User: The target is a phosphoesterase from Periweissella, possibly just one domain of it.

Target sequence: MQYVIVSDTHGDRGILVDIFKKYADTATQIFYNGDSELAANDSVFTDVSTVKGNMDFDFDFANEQTYQDDNVTVFQAHGHLLGVNTSLTSLLLRAEEVGANIATFGHTHQLGVEMINGILAINPGSISQPRGQYSRLGGTYVVVTVENDKYKVQYCNRELAPIANLHFSFNR

Starting minibinder, 63 residues: MVDIDKTDRIIVIKDKDKDSYTLMFVRKNNSFYPVDGSEIPSEELKEFVEEMRKLGKKVEYVD

Structure prediction before any mutation:
């Protein structure tokens, strides 16, 4: 089962078109974590689980989404309403309330992946405006492969290629 | 502050435009947080990598 997570494009519609087209036929679900600065009814978001970021002014974007299939429950929020610049506490409490295995967010533009109390927290970074200690990697997004006993998280670049050695495995 | 005892992998990130490298200190549970990043001058990298490998840490590079 393959899942794709992208965030924080800030008007860079073209890269979303490229990424979503690449994975349209192989991903079980694609997630966009907010700050597109596009309209909620933009056709680029067709079949994409999308949330509202702090720079999105279209109120037809939902503030959060809960996605569920036979393999995962994903809590999705941009994070700006959950204090993610300070800590992941509120994000993880919301994820626990909905029974999520995965909590995914954006907002900080800083990539990170961590297993906390049975919840895999994933920030894909910004595909367009990376920030922080790892910004030298350039823009990033994430591909998650879910197997019976593992999550496999791979960071990918703007060339739609895996970034060598930026992969992380977690027991499920 | 990075805790080497809790680190399993160190990922070295090159920037052709700088005389330094970014180090990502991946924890033994395969997590990494934004605070697990550090920077090292280019001239210090070789000795640092040698020391980390002597401590049994995996050192990997982003090309």
């Amino acid at each position: 089962m393959q899942y794709v997570i992208v965030s924080d494009t800030h008007g860079d519609r073209g890269i979303l078109v490229d990424i979503f087209k690449k994975y349209a036929d192989t991903a079980t679900q694609i997630f966009y974590n907010g700050d597109s600065e596009l309209a909620a009814n933009d056709s680029v978001f067709t079949d994409v689980s999308t949330v509202k970021g702090n720079m999105d002014f279209d109120f037809d974007f939902a503030n959060e989404q809960t996605y569920q299939d036979d393999n995962v429950t994903v809590f999705q929020a941009h994070g700006h309403l959950l204090g993610v610049n300070t800590s992941l506490t509120s994000l993880l409490l919301r994820a626990e309330e909905v029974g999520a295995n995965i909590a995914t967010f954006g907002h900080t533009h800083q990539l990170g992946v961590e297993m906390i109390n049975g919840i895999l927290a994933i920030n894909p970074g910004s595909i367009s405006q990376p920030r922080g200690q790892y910004s030298r990697l350039g823009g990033t997004y994430v591909v998650v492969t879910v197997e019976n006993d593992k999550y496999k998280v791979q960071y990918c670049n703007r060339e739609l290629a895996p970034i060598a050695n930026l992969h992380f495995s977690f027991n499920r | 502050m990075v805790d080497i005892d809790k680190t399993d992998r160190i990922i070295v990130i090159k920037d052709k435009d700088k005389d330094s490298y970014t180090l990502m200190f991946v924890r033994k549970n395969n997590s990494f947080y934004p605070v697990d990043g550090s920077e090292i001058p280019s001239e210090e990298l070789k000795e640092f990598v040698e020391e980390m490998r002597k401590l049994g840490k995996k050192v990997e590079y982003v090309d």

Where does the binder sit?

Model: It lies against the target strands around V113 and F168, their neighbouring loops, and the stretch from Q133 to L137. Every residue we discuss numbered above 63 is the target's, and the rest are the binder's. The structures and binding outcomes are all computed predictions, with no measurements behind them.

User: Binder I11 rests against target L166 and F168, and P34 against Q110. Do I to N at position 11 and P to N at position 34 together improve recognition of the target?

Model: No, predicted recognition worsens greatly, and the starting design remains the current lead. The variant has no reliable placement on the target. A polar asparagine probably suits the hydrophobic L166 and F168 poorly, but either replacement could be responsible.

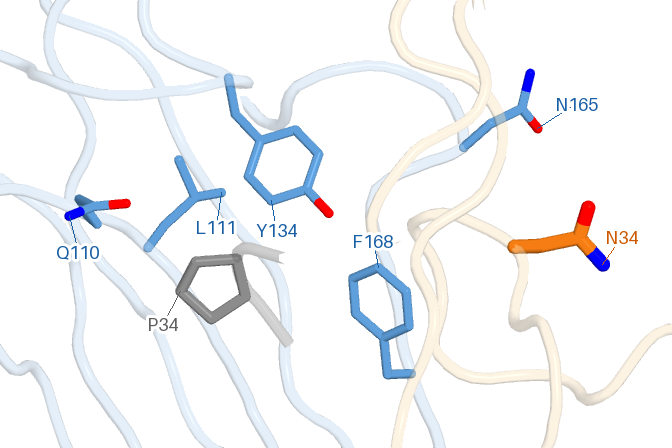
P to N at position 34, overlaid on the earlier design's pose, with the old side chain gray, the new one orange, and target Q110, L111, Y134, N165 and F168 blue. The close-ups each come from a single predicted structure, whose polar contacts are dashed; the discussion ignores those that don't recur across predictions.

User: L23 only grazes target Y134. Will L to Q at position 23 let the binder engage more strongly?

Model: No, less strongly, according to the prediction, and no dependable binding arrangement emerges. So slight a contact hardly explains that; the leucine may instead support the binder's own fold.

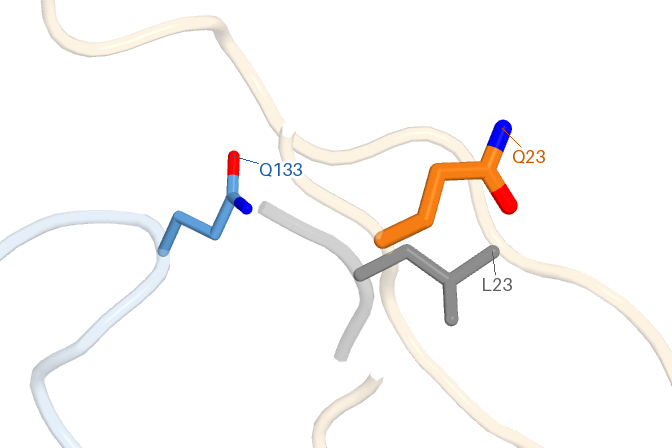
L to Q at position 23, with target Q133.

User: V35 has no steady contact, and D36 brushes target Y134. Would you expect V to E at position 35 and D to P at position 36 to help engagement?

Model: Yes, they are predicted to help greatly, and this variant becomes the current lead. E35 makes a backbone hydrogen bond with target Q133, which P36 lightly touches. Binder T22 gains contact with Y134, while M24 leaves F168 and G37 loses its backbone bond to Y134. Proline may steady the loop in a useful shape, though the two replacements' effects cannot be separated.

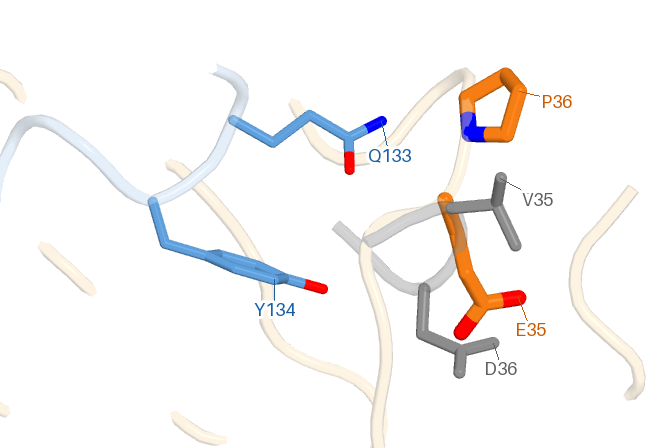
V to E at position 35 and D to P at position 36, with target Q133 and Y134.

User: F32 nestles among target L111, G112, V113, Y134, Y155 and F168, pairing its backbone with V113. Does F to I at position 32 improve or worsen binding?

Model: It worsens predicted binding. I32 keeps the backbone bond but reaches only V113, Y134 and F168. The smaller, branched side chain probably underfills a pocket suited to an aromatic ring.

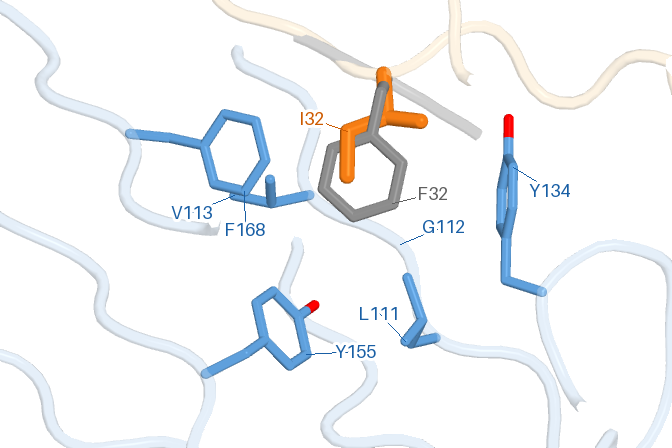
F to I at position 32, with target L111, G112, V113, Y134, Y155 and F168.

User: N30 hydrogen-bonds to the backbone of target S169 and leans on F170. True or false: with N to M at position 30, the variant binds less tightly than the current lead.

Model: True, it is predicted to bind far less tightly. Methionine loses that bond and barely reaches F170, and the bonds from binder S31 and F32 to the target backbone disappear too. Asparagine's amide seems to hold this strand in place.

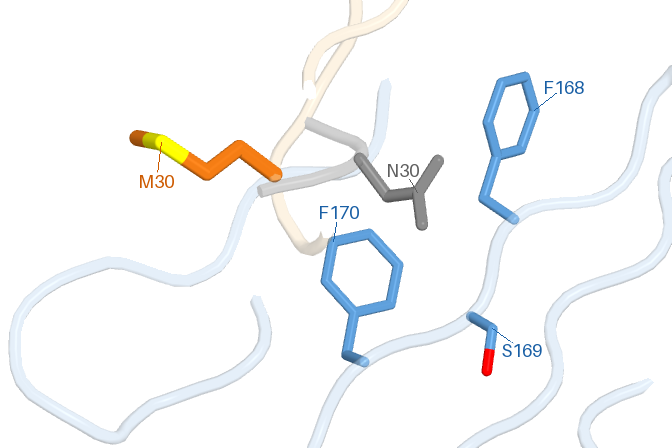
N to M at position 30, with target F168, S169 and F170.

User: In the current lead, P34 contacts target Q110 and Y134. Is P to A at position 34 expected to enhance or reduce affinity?

Model: It is expected to reduce it. A34 only skims Q133 and Y134, and binder F32 loses its bond to V113 and its contact with Y155. Proline's rigid ring probably helps position the preceding strand.

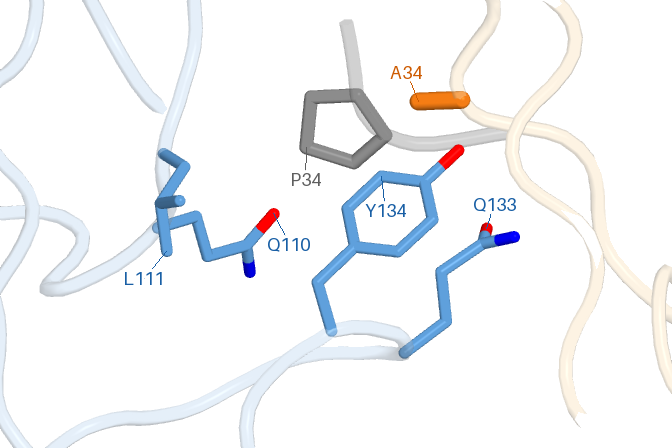
P to A at position 34, with target Q110, L111, Q133 and Y134.

User: M24 touches target Y134 and L166, and E60 touches N165. Do M to I at position 24 and E to I at position 60 confer improved recognition?

Model: No, modelled recognition worsens. I60 still meets N165, but I24 retains only Y134, and binder R9 loses its bonds to the backbone of N165 and H167. Isoleucine may lack methionine's reach, although the other replacement could contribute.

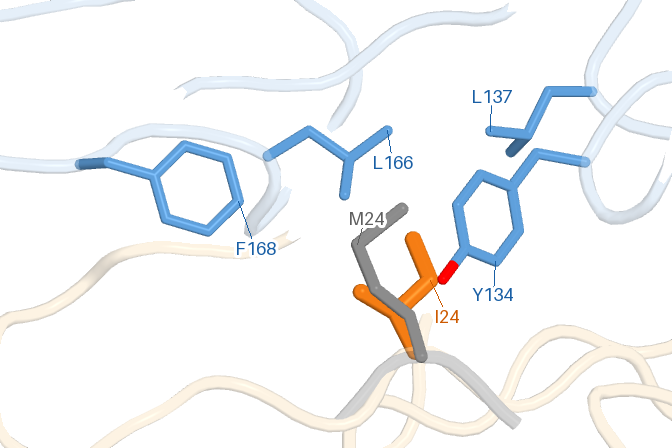
M to I at position 24, with target Y134, L137, L166 and F168.

User: D15 lies against target R136 in a salt bridge, and E35 has its backbone bond to Q133. Will D to E at position 15 and E to D at position 35 strengthen engagement?

Model: No, the variant is predicted to engage less strongly. Both positions keep their charge and their contacts, so those interactions do not explain the decline.

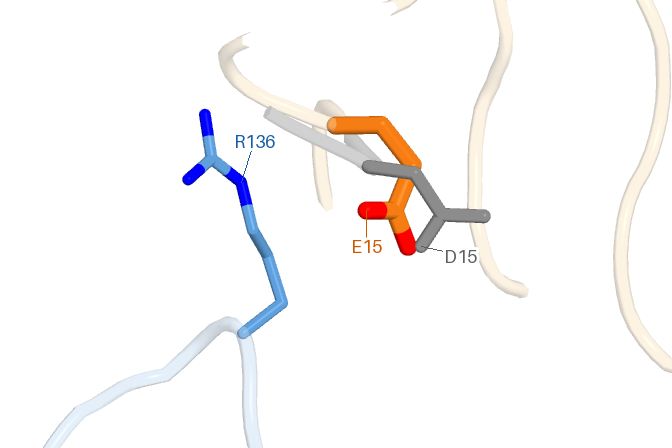
D to E at position 15, with target R136.

User: Given P34's contacts with target Q110 and Y134, would you expect P to K at position 34 to help?

Model: No, it is expected to hinder engagement. Lysine brushes V84, N85, Q110, Q133 and Y134 without settling against any, and binder Y33 loses its backbone bond to Y134. As with alanine, the loop probably misses proline's constraint.

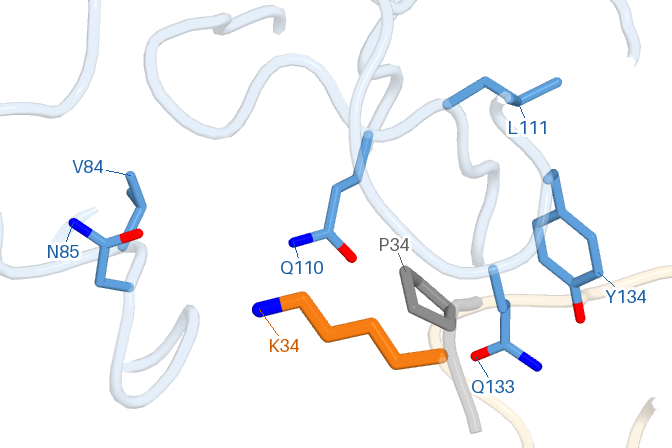
P to K at position 34, with target V84, N85, Q110, L111, Q133 and Y134.

User: Y33 sits against target E114 and makes that backbone bond to Y134. Can you tell me whether Y to R at position 33 improves or worsens binding?

Model: It improves predicted binding, and this variant becomes the current lead. R33 keeps both interactions. The likely gain is electrostatic, since a positive side chain now lies beside the negative E114.

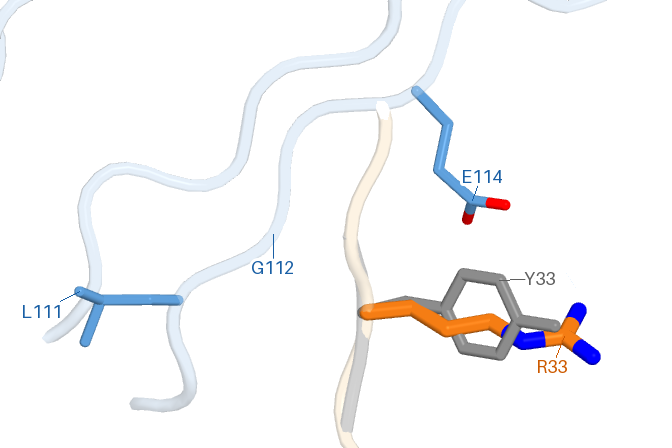
Y to R at position 33, with target L111, G112 and E114.

User: T22 contacts target Q133 and Y134 and hydrogen-bonds to R136. True or false: T to A at position 22 gives looser binding than the current lead.

Model: False; predicted binding is tighter, and the replacement is carried forward. A22 fits against Q133 and R136. Threonine's hydrogen bond is gone, but binder S20 now bonds to R136 through both backbone and side chain. The smaller residue may give R136 room to settle.

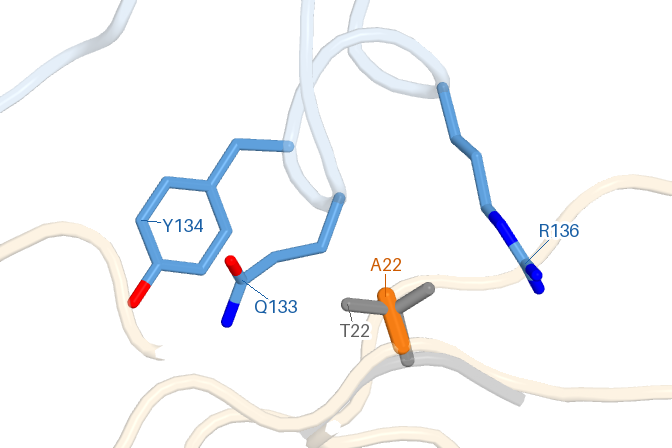
T to A at position 22, with target Q133, Y134 and R136.

User: M24 now touches target Y134, L166 and F168, while N30 holds S169 and F170. Are M to I at position 24 and N to G at position 30 together affinity-enhancing or affinity-reducing?

Model: They are expected to be reducing. I24 again reaches only Y134, and G30 merely skims F168, S169 and F170, without the hydrogen bond. Either loss could plausibly account for the result.

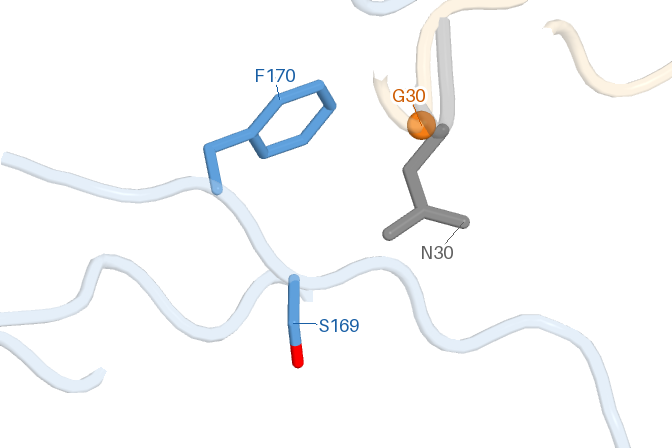
N to G at position 30, with target S169 and F170.

User: With M24 against target Y134, L166 and F168, does M to K at position 24 improve recognition?

Model: No, predicted recognition worsens sharply, and the variant cannot be placed with confidence. Lysine is long enough, but burying its charge among hydrophobic residues is probably costly.

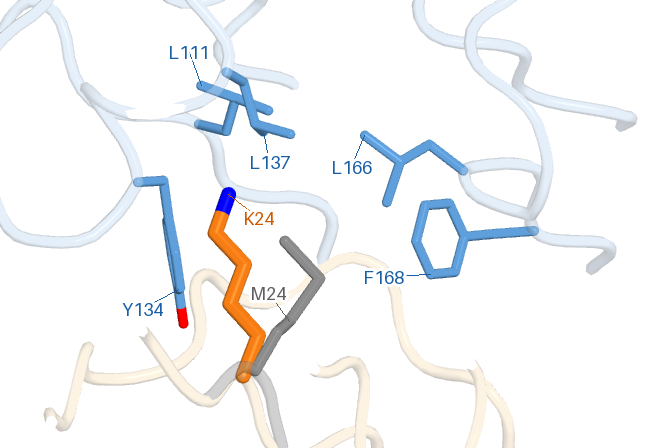
M to K at position 24, overlaid on the earlier design's pose, with target L111, Y134, L137, L166 and F168.

User: S20 has backbone and side-chain hydrogen bonds to target R136. Will S to T at position 20 let the binder engage more strongly?

Model: No, about as strongly in the prediction, so serine stays. Threonine also carries a hydroxyl and preserves those bonds, and its extra methyl group apparently adds little.

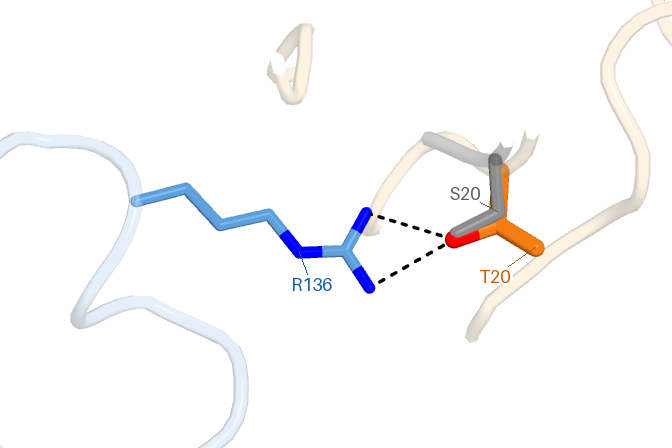
S to T at position 20, with target R136.

User: Y21 grazes target R136, while S31 contacts E114 and bonds to the backbone of M115. Would you expect Y to R at position 21 and S to L at position 31 to help?

Model: No, they are predicted to hinder engagement severely. R21 finds no lasting contact. L31 pairs its backbone with V113 and lies against V113 and F168, while binder R27 loses a salt bridge with E114. Swapping a small hydroxyl for hydrophobic bulk may shift the strand, though losing Y21 could also matter.

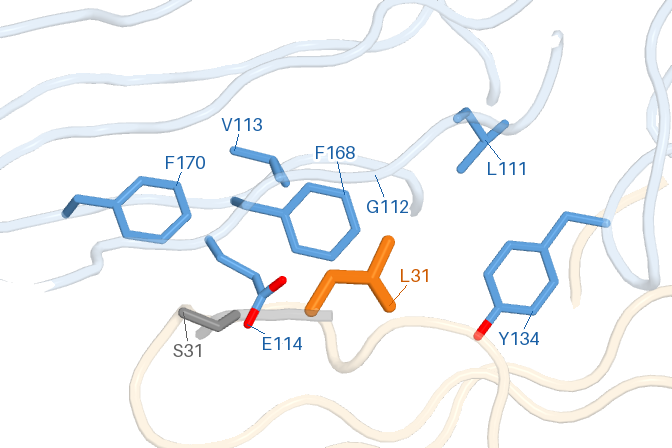
S to L at position 31, with target residues including V113, E114 and F168.

User: N30 bonds to the backbone of target S169 and rests on F170. Does N to T at position 30 improve or worsen binding?

Model: It worsens predicted binding greatly. T30 makes only glancing contact with both, and binder S20 loses its bonds to R136. Polarity alone seems insufficient: as methionine and glycine also suggest, the site probably needs the length and geometry of asparagine's amide.

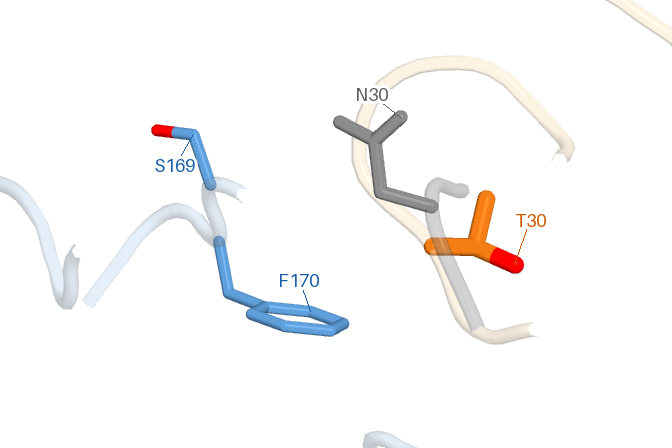
N to T at position 30, with target S169 and F170.

User: E39 forms a salt bridge with target R136. True or false: with E to I at position 39, the variant binds less tightly than the current lead.

Model: False; computed binding is roughly equal, and glutamate stays. I39 lies against Q133 and R136, which may offset the lost charge pairing.

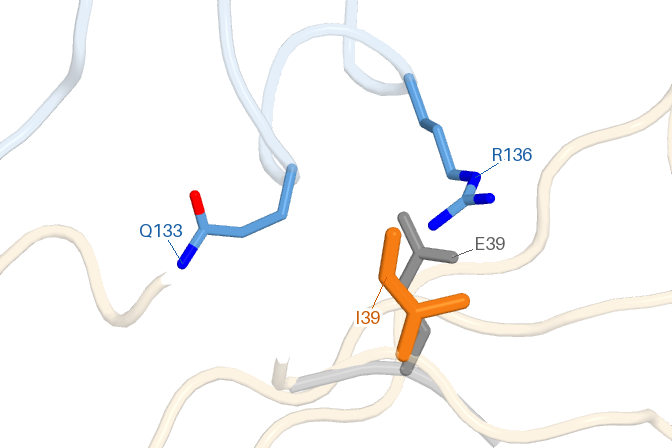
E to I at position 39, with target Q133 and R136.

User: I11 contacts target L166 and F168. Is I to Y at position 11 expected to enhance or reduce affinity?

Model: It is expected to do neither, so isoleucine stays. Y11 keeps both contacts, touches N165 and bonds to its backbone. However, binder Y61 loses its bond to N165, and V62 leaves L137 and L166, so gains and losses may cancel.

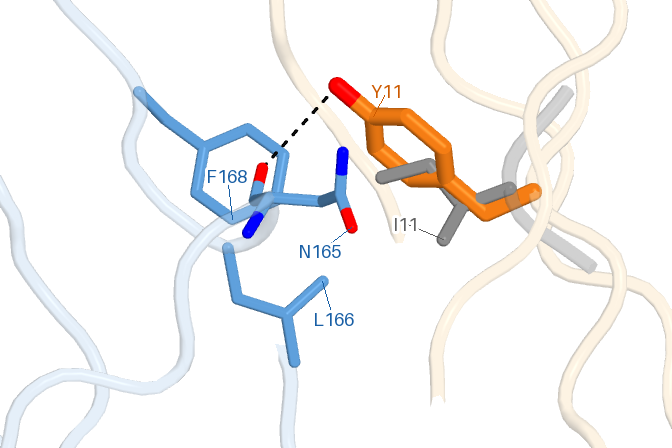
I to Y at position 11, with target N165, L166 and F168.

User: Which design comes out best overall?

Model: The one combining T to A at position 22, Y to R at position 33, V to E at position 35 and D to P at position 36. It is predicted to bind far better than the start, with a confidently modelled interface.

Its sequence: MVDIDKTDRIIVIKDKDKDSYALMFVRKNNSFRPEPGSEIPSEELKEFVEEMRKLGKKVEYVD

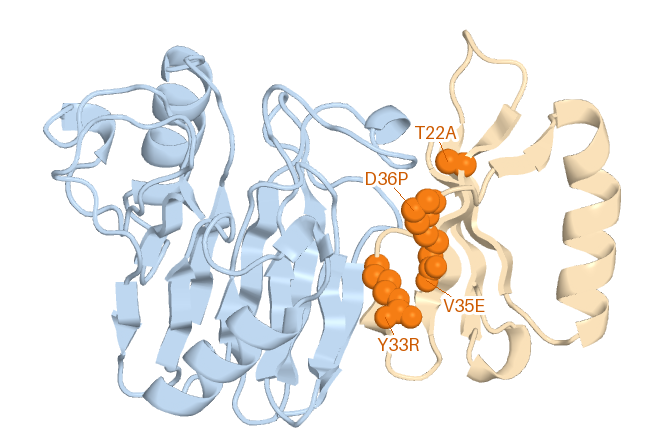
The whole final complex, with the target pale blue, the binder pale orange, and side chains that differ from the start as orange spheres.

User: What does this target want from a binder?

Model: The predictions favor a precisely placed strand, with asparagine at position 30 bonding to target S169, probably a small polar residue at 31, and an aromatic ring at 32 filling the pocket by V113 and Y155. Hydrophobic side chains at 11 and 24 cover target L166 and F168, with isoleucine or tyrosine accepted at 11 and methionine preferred at 24.

Around that core, they favor arginine at 33, which forms a salt bridge with target E114 in the final model, proline at 34, and the glutamate and proline pair at 35 and 36. Near target R136, a small residue suits 22, serine or threonine serves at 20, and 39 need not be charged. They argue against a charge at 24, a smaller side chain at 32, and replacing N30, P34 or even L23, which scarcely meets the target.